Editing a minibinder against 2-methylisocitrate lyase

The target is 2-methylisocitrate lyase: MKSQCEKATDFATLHERGCFVIPNPWDRGSARLLAGLGFRALTTTSAGYARSLGVSDYQAGREHVLAHVRDLATAIDLPLAADLENGFGHRPEDCAETIRLGAEAGLVGGSIEDATGDDRVIYDIAEATDRIRAAAEAAKGLPHPFMLVARCENYLHGRADLADTIARLQAYQAAGADVLYAPGLSTADEIGEVCRSVDVPVNVLGGLGAKPLSVCELADLGVRRVSLGSWLHSAAMTAFVNAAQDESFGYVADLIGGRQMDQWLKEGAG

The starting binder is: GYESMLAQINNIRNFEDAAFAVIYIRGSIERLTSPKKEELYDILQEAWDAYQYGNAERARELLRELAAMIHVEEELQRRLQ

The predicted pose of the binder on its target:
């Protein structure tokens, strides 16, 4: 078993060059399968987790998120990061505390977004920057590296303003963010311009738009890591729904065998 | 199918709904063998852009037009086989 410090160092090293996929499990089983498939780090999905509990995506509260993190961190031997929402409070100090509690739960990275939690409301850039600065200061105080992602919510909230997005990401970089992320970016031109406008790694949510870019195409634009949001959970549930409704049982011929499944789960446990 | 596309389009209330509608329609285009696929993808991109820039009603109008075009191509494909 690797120590958290070893995992944190490995995770930071993944961001130094190239481009890697950081997939999103929603439970112990999916985390172990992804680890067994050879992925090198995992990050949580709030939407996938909520749906696995039978509810729609919403803010579940810090204690539920931390419990989920702790459960996943004990299931695998990989670096684990998490979606920490807006830090579960409006004050910069709330962001700082959330980083510290996330690290105590086993995280080696996490994202703080600039949405207030109210529908379509985003903090102004100065306030959002102060919140990121507090999170970054807390992360730097840890006894190991912690990869802080600053997440700009503009595109998710109907504010597809590339110039403002770049200004926010630059401010968050200057405040100490290690990784920058603006979910909703989907075109080569926008993603390329973001990557050229900042000096730290950029994360992109794969699969969006009319003509989704491959991991190779994203890497060529300068993207350092690619996350999958809730796509893997949605893919699993789509297969589940389709199979459950198929009275011909045609899907049985395509199932992954139990022996292979058990092997991936065993390998993924570390 | 066409009715499923219309249902997705008519129920768009937020970014996630719009993204799923675009992805669903993208899959419908991908399954076509029509020489019009590039044109259909371009219209889809225009609709996605319109949604992201705050023009939700224009996005829905483009998506409905696109769904009708896809439906025509699907019927042509089915009848020729």
């Amino acid at each position: 078993m690797k120590s958290q410090c070893e995992k944190a160092t490995d995770f930071a090293t993944l961001h130094e060059r190239g481009c890697f996929v950081i997939p999103n499990p929603w439970d112990r089983g999916s985390a172990r399968l992804l680890a067994g498939l050879g992925f090198r780090a995992l990050t949580t999905t709030s939407a996938g987790y909520a749906r696995s509990l039978g509810v729609s995506d919403y803010q579940a509260g810090r204690e539920h998120v931390l419990a989920h993190v702790r459960d996943l961190a004990t299931a695998i031997d990989l670096p684990l990061a998490a979606d920490l929402e807006n830090g579960f409070g409006h004050r910069p100090e709330d962001c700082a505390e959330t980083i510290r509690l996330g690290a105590e739960a086993g995280l080696v990275g996490g994202s703080i977004e600039d949405a207030t939690g109210d529908d379509r409301v985003i903090y102004d850039i100065a306030e959002a920057t102060d919140r990121i600065r507090a999170a970054a200061e807390a992360a730097k105080g840890l006894p190991h590296p912690f990869m802080l992602v600053a997440r700009c919510e503009n595109y998710l909230h109907g504010r597809a303003d590339l110039a403002d997005t770049i200004a926010r990401l630059q401010a968050y970089q200057a405040a100490g963010a290690d990784v920058l992320y603006a979910p909703g970016l989907s075109t080569a031109d926008e993603i390329g311009e973001v990557c050229r406008s900042v000096d730290v790694p950029v994360n992109v949510l794969g699969g969006l738009g009319a003509k989704p870019l491959s991991v190779c195409e994203l890497a060529d634009l300068g993207v350092r890591r690619v996350s999958l949001g809730s796509w893997l959970h949605s893919a699993a549930m789509t297969a589940f729904v389709n199979a459950a409704q198929d009275e011909s049982f045609g899907y049985v011929a395509d199932l992954i065998g139990g022996r292979q499944m058990d092997q991936w789960l065993k390998e993924g446990a570390g | 199918g066409y009715e499923s596309m219309l249902a997705q389009i008519n129920n768009i209330r937020n970014f996630e709904d719009a993204a799923f509608a675009v992805i669903y329609i993208r899959g419908s285009i991908e399954r076509l063998t029509s020489p019009k696929k590039e044109e259909l993808y371009d219209i889809l991109q225009e609709a996605w852009d319109a949604y992201q820039y705050g023009n939700a009603e224009r996005a829905r109008e483009l998506l409905r037009e696109l769904a009708a075009m896809i439906h025509v191509e699907e019927e042509l494909q089915r009848r020729l086989q």

All structures and binding outcomes here are computed predictions, not experimental measurements.

Trial 1 puts tryptophan in place of the binder's Tyr41, asparagine in place of Trp48 and serine in place of Gln52, all on helix 3. The result is predicted to bind far worse than the parent, meaning the best design so far. Asn48 keeps a hydrogen bond to target Ser186 but loses contact with Gly209, while Ser52 gives up target Tyr155 and Gly184. The shorter side chains probably leave this surface poorly covered.

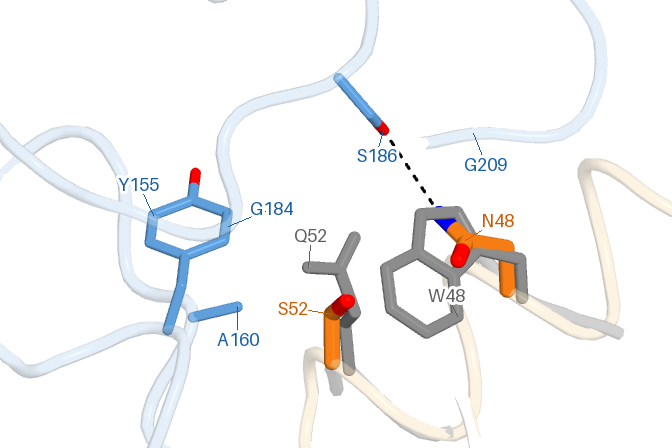
Serine in place of Gln52 and asparagine in place of Trp48, with old side chains gray, new ones orange, and target residues including Tyr155 and Ser186 blue. Dashes in these pictures mark polar contacts in a single prediction; the text follows the consensus of the predictions, so the two can differ.

Trial 2, valine in place of Ile70 on helix 4, leaves predicted binding about the same. Neither residue makes lasting contact with the target, and the parent stays.

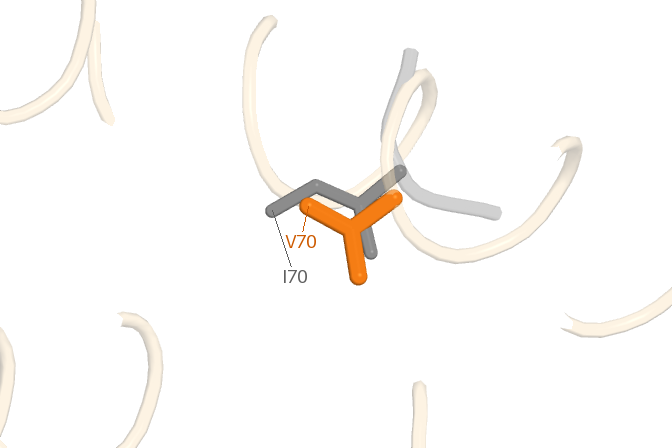
Valine in place of Ile70, with no target residue close enough to draw.

Trial 3 edits helix 2 with tyrosine in place of Glu16, lysine in place of Ile23 and asparagine in place of Arg26. The modelled interface deteriorates. The salt bridge to target Arg51 goes, and Lys23 only grazes target Trp231, where isoleucine fits against the ring. Asn26 hydrogen-bonds to the target backbone at Ala210, but seems too short to reproduce arginine's bonds to Gly207 and Gly209.

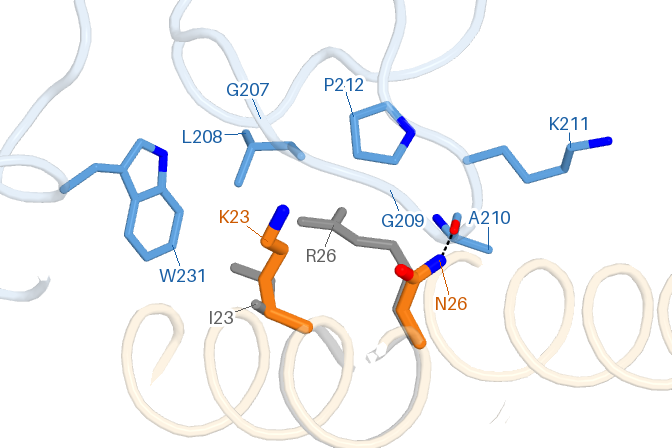
Asparagine in place of Arg26 and lysine in place of Ile23, beside target Gly207 to Pro212 and Trp231.

Trial 4 brings serine in place of Arg26, glutamate in place of Asp42 and lysine in place of Leu44, and is expected to give a much weaker binder. The binder cannot be placed reliably, so its new contacts are unknown. In the parent, Arg26 and Leu44 both rest against target Ala210, which suggests a lost grip on that loop.

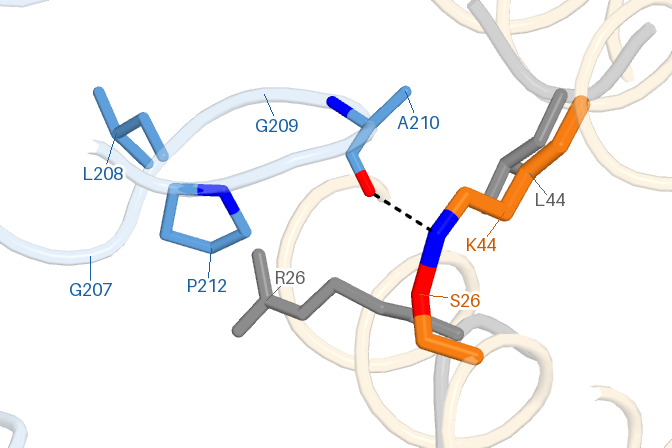
Serine in place of Arg26 and lysine in place of Leu44, with target Gly207 to Pro212.

Trial 5 has phenylalanine in place of Glu16, aspartate in place of Glu38 and glutamine in place of Tyr53. Computed binding hardly changes, and the parent stays. Salt bridges to target Arg51 and Lys211 disappear, as does a hydrogen bond to Glu190, while Phe16 settles against target Leu156 and Leu205. Either the hydrophobic contact compensates or those polar links contribute little.

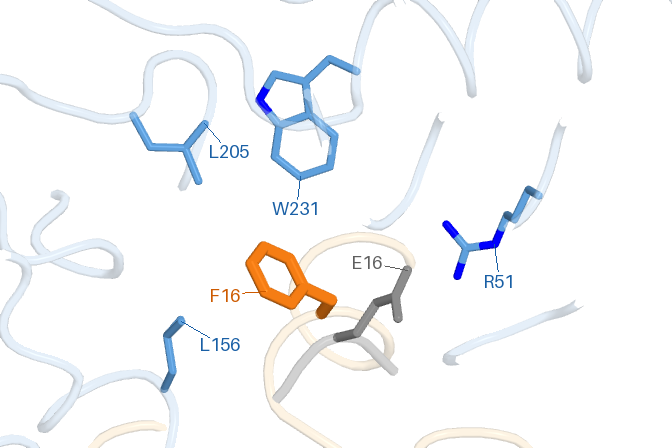
Phenylalanine in place of Glu16, near target Arg51, Leu156 and Leu205.

Trial 6 uses arginine in place of Ala7, methionine in place of Gln52 and arginine in place of Tyr53. This design is predicted to bind better and becomes the parent. Arg7 has no stable target contact, and Arg53 only brushes the surface. However, new backbone hydrogen bonds join Met52 to target Arg159 and binder Gly54 to target Gly158, and binder Gln45 gains a bond to target Ser186. Better seating of helix 3 may explain the gain, though no single edit can be credited.

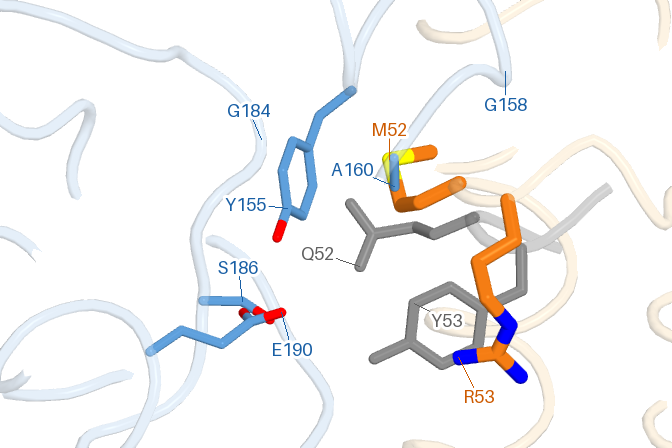
Methionine in place of Gln52 and arginine in place of Tyr53, near target Tyr155, Gly158, Ala160 and Glu190.

Trial 7, aspartate in place of Asn10 on helix 1, is computed to be roughly neutral and is not kept. Neither side chain engages the target consistently.

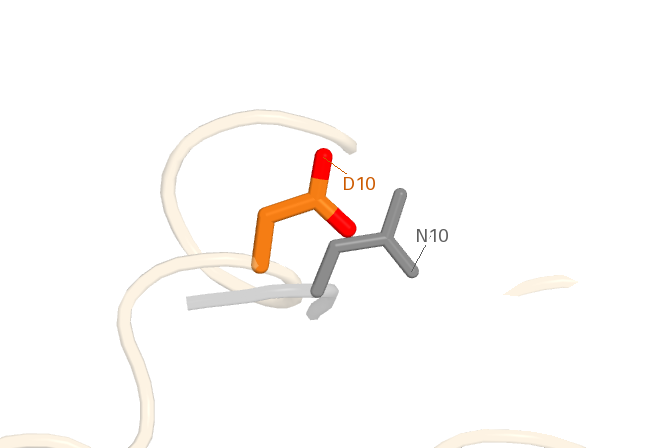
Aspartate in place of Asn10, with no target residue within drawing range.

Trial 8 places glutamine in place of both Arg13 and Phe20, with aspartate in place of Leu44. The modelled interface deteriorates sharply. Position 13, in a loop, has no lasting contact either way, but Gln20 loses phenylalanine's contacts with target Trp231 and Ser234. Asp44 still meets target Ala210, where a charge is probably a poor match for a methyl group.

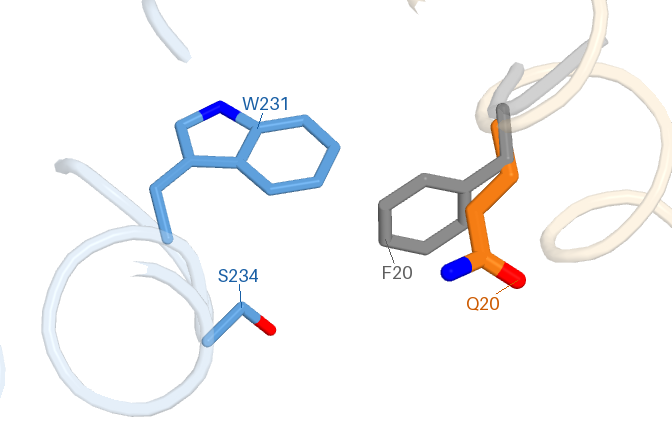
Glutamine in place of Phe20, beside target Trp231 and Ser234.

Trial 9 puts tryptophan in place of Phe15 on helix 2. The edit is expected to help and is carried forward. The new ring keeps target Leu156 and trades Leu208 for Leu205, while binder Trp48 gains a hydrogen bond to the backbone of target Gly184. As the only edit, it earns the credit, plausibly because the larger indole fills this leucine-lined patch better.

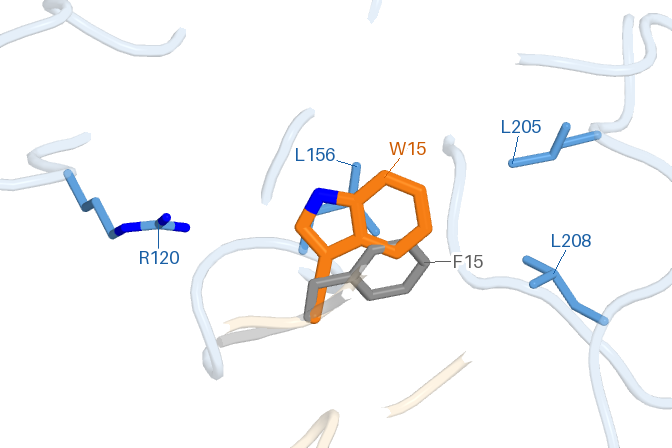
Tryptophan in place of Phe15, among target Leu156, Leu205 and Leu208.

Trial 10 combines aspartate in place of Glu16, isoleucine in place of Phe20 and leucine in place of Arg26, and is computed to be unfavorable. Asp16 preserves the salt bridge to target Arg51, but Ile20 scarcely reaches target Trp231. Leu26 still touches target Pro212, yet its side chain cannot donate hydrogen bonds to the backbone of Gly207 and Gly209, a likely part of the cost.

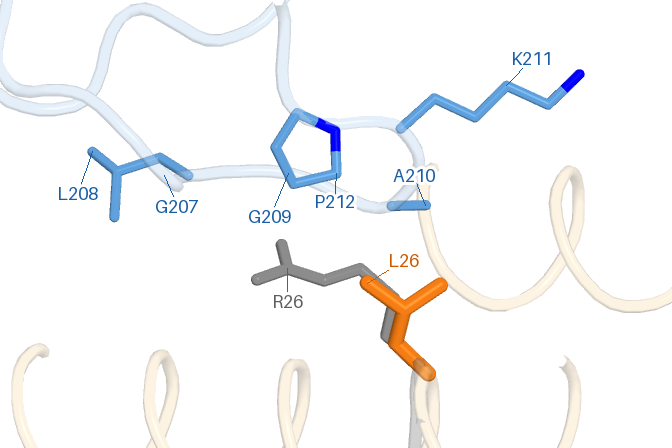
Leucine in place of Arg26, against target Gly207 to Pro212.

Trial 11 introduces phenylalanine in place of Ile23, serine in place of Ala50 and glutamine in place of Met52. The result is expected to be a stronger binder and becomes the parent. Phe23 contacts target Leu208 as well as Trp231, and binder Trp15 shifts from target Leu205 to that same pair. The restored Gln52 keeps methionine's backbone bonds and adds a hydrogen bond to target Gly184, while Ser50 makes no lasting contact. Both the tighter hydrophobic cluster and the extra bond could contribute.

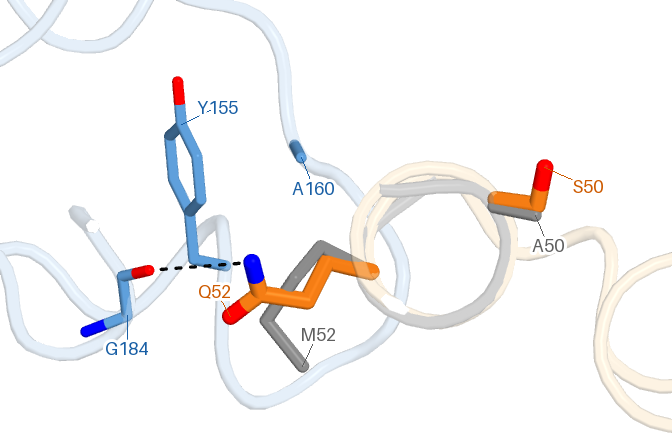
Glutamine in place of Met52 and serine in place of Ala50, with target Tyr155, Ala160 and Gly184.

Trial 12, with lysine in place of Glu16 and tyrosine in place of both Phe23 and Arg53, is predicted to bind far worse. Lys16 loses the salt bridge to target Arg51 and may repel it. Binder positions 15, 20 and 23 all come away from target Trp231, and a hydrogen bond from Tyr53 to target Glu190 evidently cannot make up for these losses.

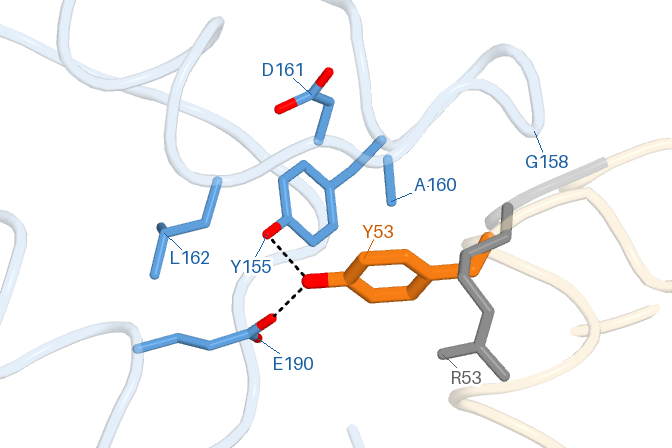
Tyrosine in place of Arg53, near target Gly158, Ala160 and Glu190.

Trial 13 takes tyrosine in place of Phe23, glutamine in place of Leu44 and arginine in place of Gln45. Together they are expected to hurt badly. Tyr23 holds target Trp231 but loses Leu208, perhaps because its hydroxyl suits the nonpolar cluster poorly. Gln44 only skims target Ala210, and Arg45 forfeits glutamine's hydrogen bonds to target Ser186 and the Ala210 backbone.

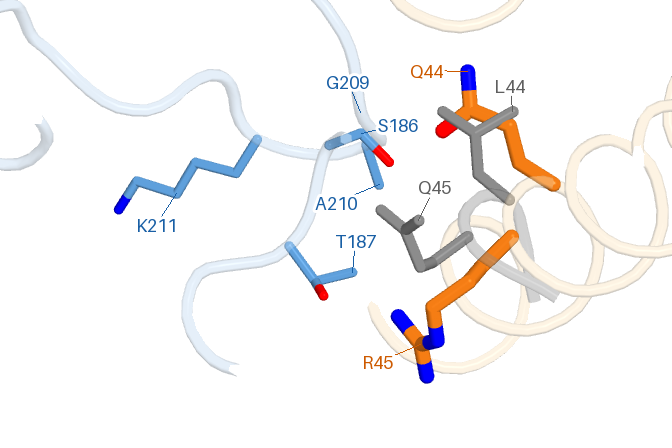
Arginine in place of Gln45 and glutamine in place of Leu44, beside target Ser186, Thr187 and Ala210.

Trial 14 has glutamine in place of Glu16, tryptophan in place of Phe23 and tyrosine in place of Gln52. The set is computed to be strongly unfavorable. Trp23 reaches along the target helix from Trp231 to Thr238, but binder Trp15 and Phe20 lose target Trp231, suggesting that the bigger ring crowds its neighbors. The salt bridge to target Arg51 also goes, and Tyr52 exchanges its bonds to the target backbone for one to Glu190.

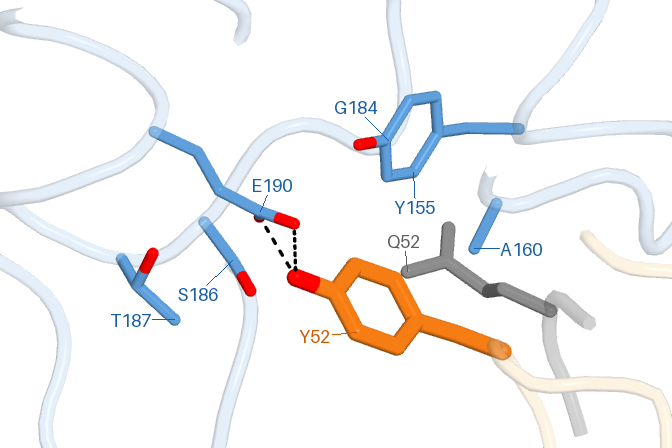
Tyrosine in place of Gln52, near target Tyr155, Gly184 and Glu190.

Trial 15 puts glutamate in place of Phe20, glycine in place of Val22 and isoleucine in place of Leu44, giving what is expected to be a weaker binder. Ile44 maintains contact with target Ala210, but Glu20 lets go of target Trp231 and Ser234. The missing ring is a likely cause, and glycine may also loosen helix 2.

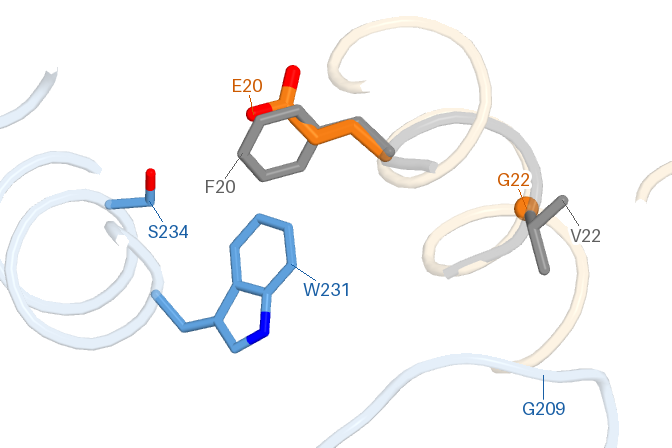
Glutamate in place of Phe20 and glycine in place of Val22, with target Gly209, Trp231 and Ser234.

In trial 16, with valine in place of Gln45, isoleucine in place of Gln52 and leucine in place of Gly54, the modelled interface deteriorates greatly. Each new residue touches the target, but the hydrogen bonds these positions make in the parent vanish. Nonpolar contact seems a poor substitute here, and the loop after helix 3 may need glycine's flexibility to pair with target Gly158.

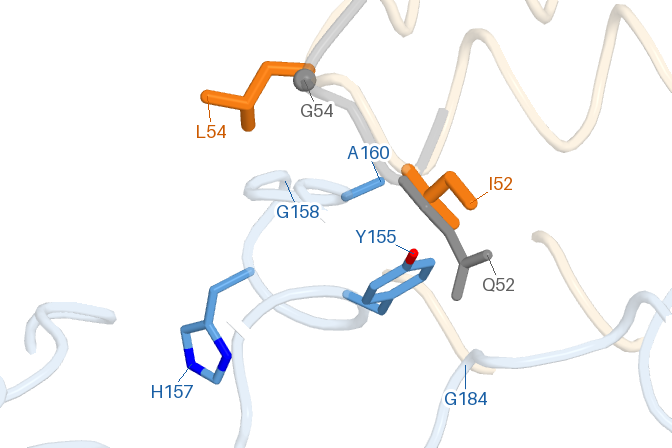
Isoleucine in place of Gln52 and leucine in place of Gly54, near target Tyr155, Gly158 and Ala160.

Trial 17 brings isoleucine in place of Phe23, asparagine in place of Gln52 and histidine in place of Arg53. It is predicted to bind worse. Ile23 loses target Leu208, binder Trp15 loses target Trp231, and the shorter Asn52 no longer bonds to target Gly184. A new hydrogen bond from His53 to the backbone of target Ala160 apparently falls short of compensating.

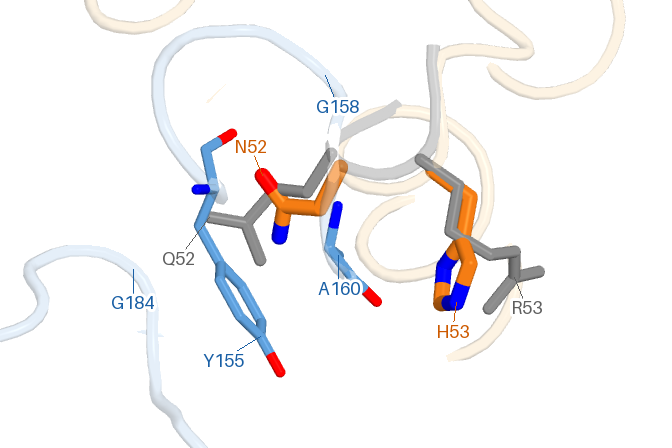
Asparagine in place of Gln52 and histidine in place of Arg53, beside target Tyr155, Ala160 and Gly184.

The best design overall comes from trial 11. It carries Arg7, Trp15, Phe23, Ser50 and Arg53 as its differences from the start, and is predicted to bind far better, with a confidently modelled interface.

Its sequence is: GYESMLRQINNIRNWEDAAFAVFYIRGSIERLTSPKKEELYDILQEAWDSYQRGNAERARELLRELAAMIHVEEELQRRLQ

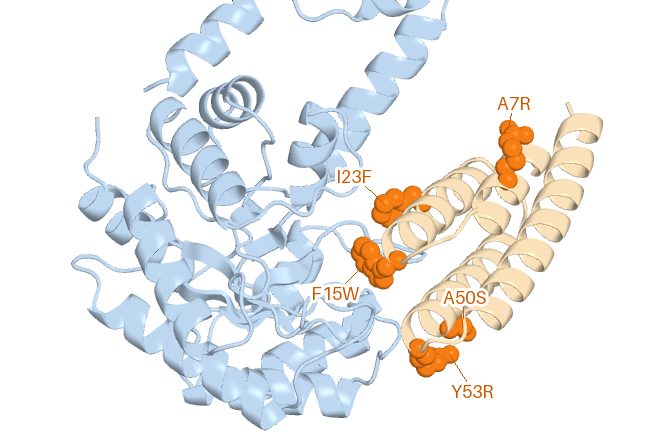
The final complex, with the target pale blue, the binder pale orange and side chains that differ from the start as orange spheres.

Against this target, the predictions favor an aromatic cluster on binder helix 2, with Trp15, Phe20 and Phe23 gathered around target Trp231 and extending to Leu156 and Leu208. They also favor hydrogen bonds to the target's loops: binder Arg26 to the Gly207 and Gly209 backbone, binder Gln45 and Trp48 to Ser186, and binder Gln52 to Gly184, although methionine is tolerated at 52. The backbone at binder positions 52 and 54 pairs with target Gly158 to Ala160, while binder Tyr41 and Leu44 offer nonpolar surface to target Ala210. The salt bridges from binder Glu16 and Glu38 look replaceable, at least when hydrophobic contact is gained.

The predictions argue against polar or smaller residues at binder position 20, lysine, tyrosine or tryptophan at 23, shorter side chains at 26, polar ones at 44, and replacements that break the hydrogen bonds at 45, 52 and 54. These warnings come from combined edits, so each is an inference. Tryptophan at 15 is the only predicted gain shown in isolation.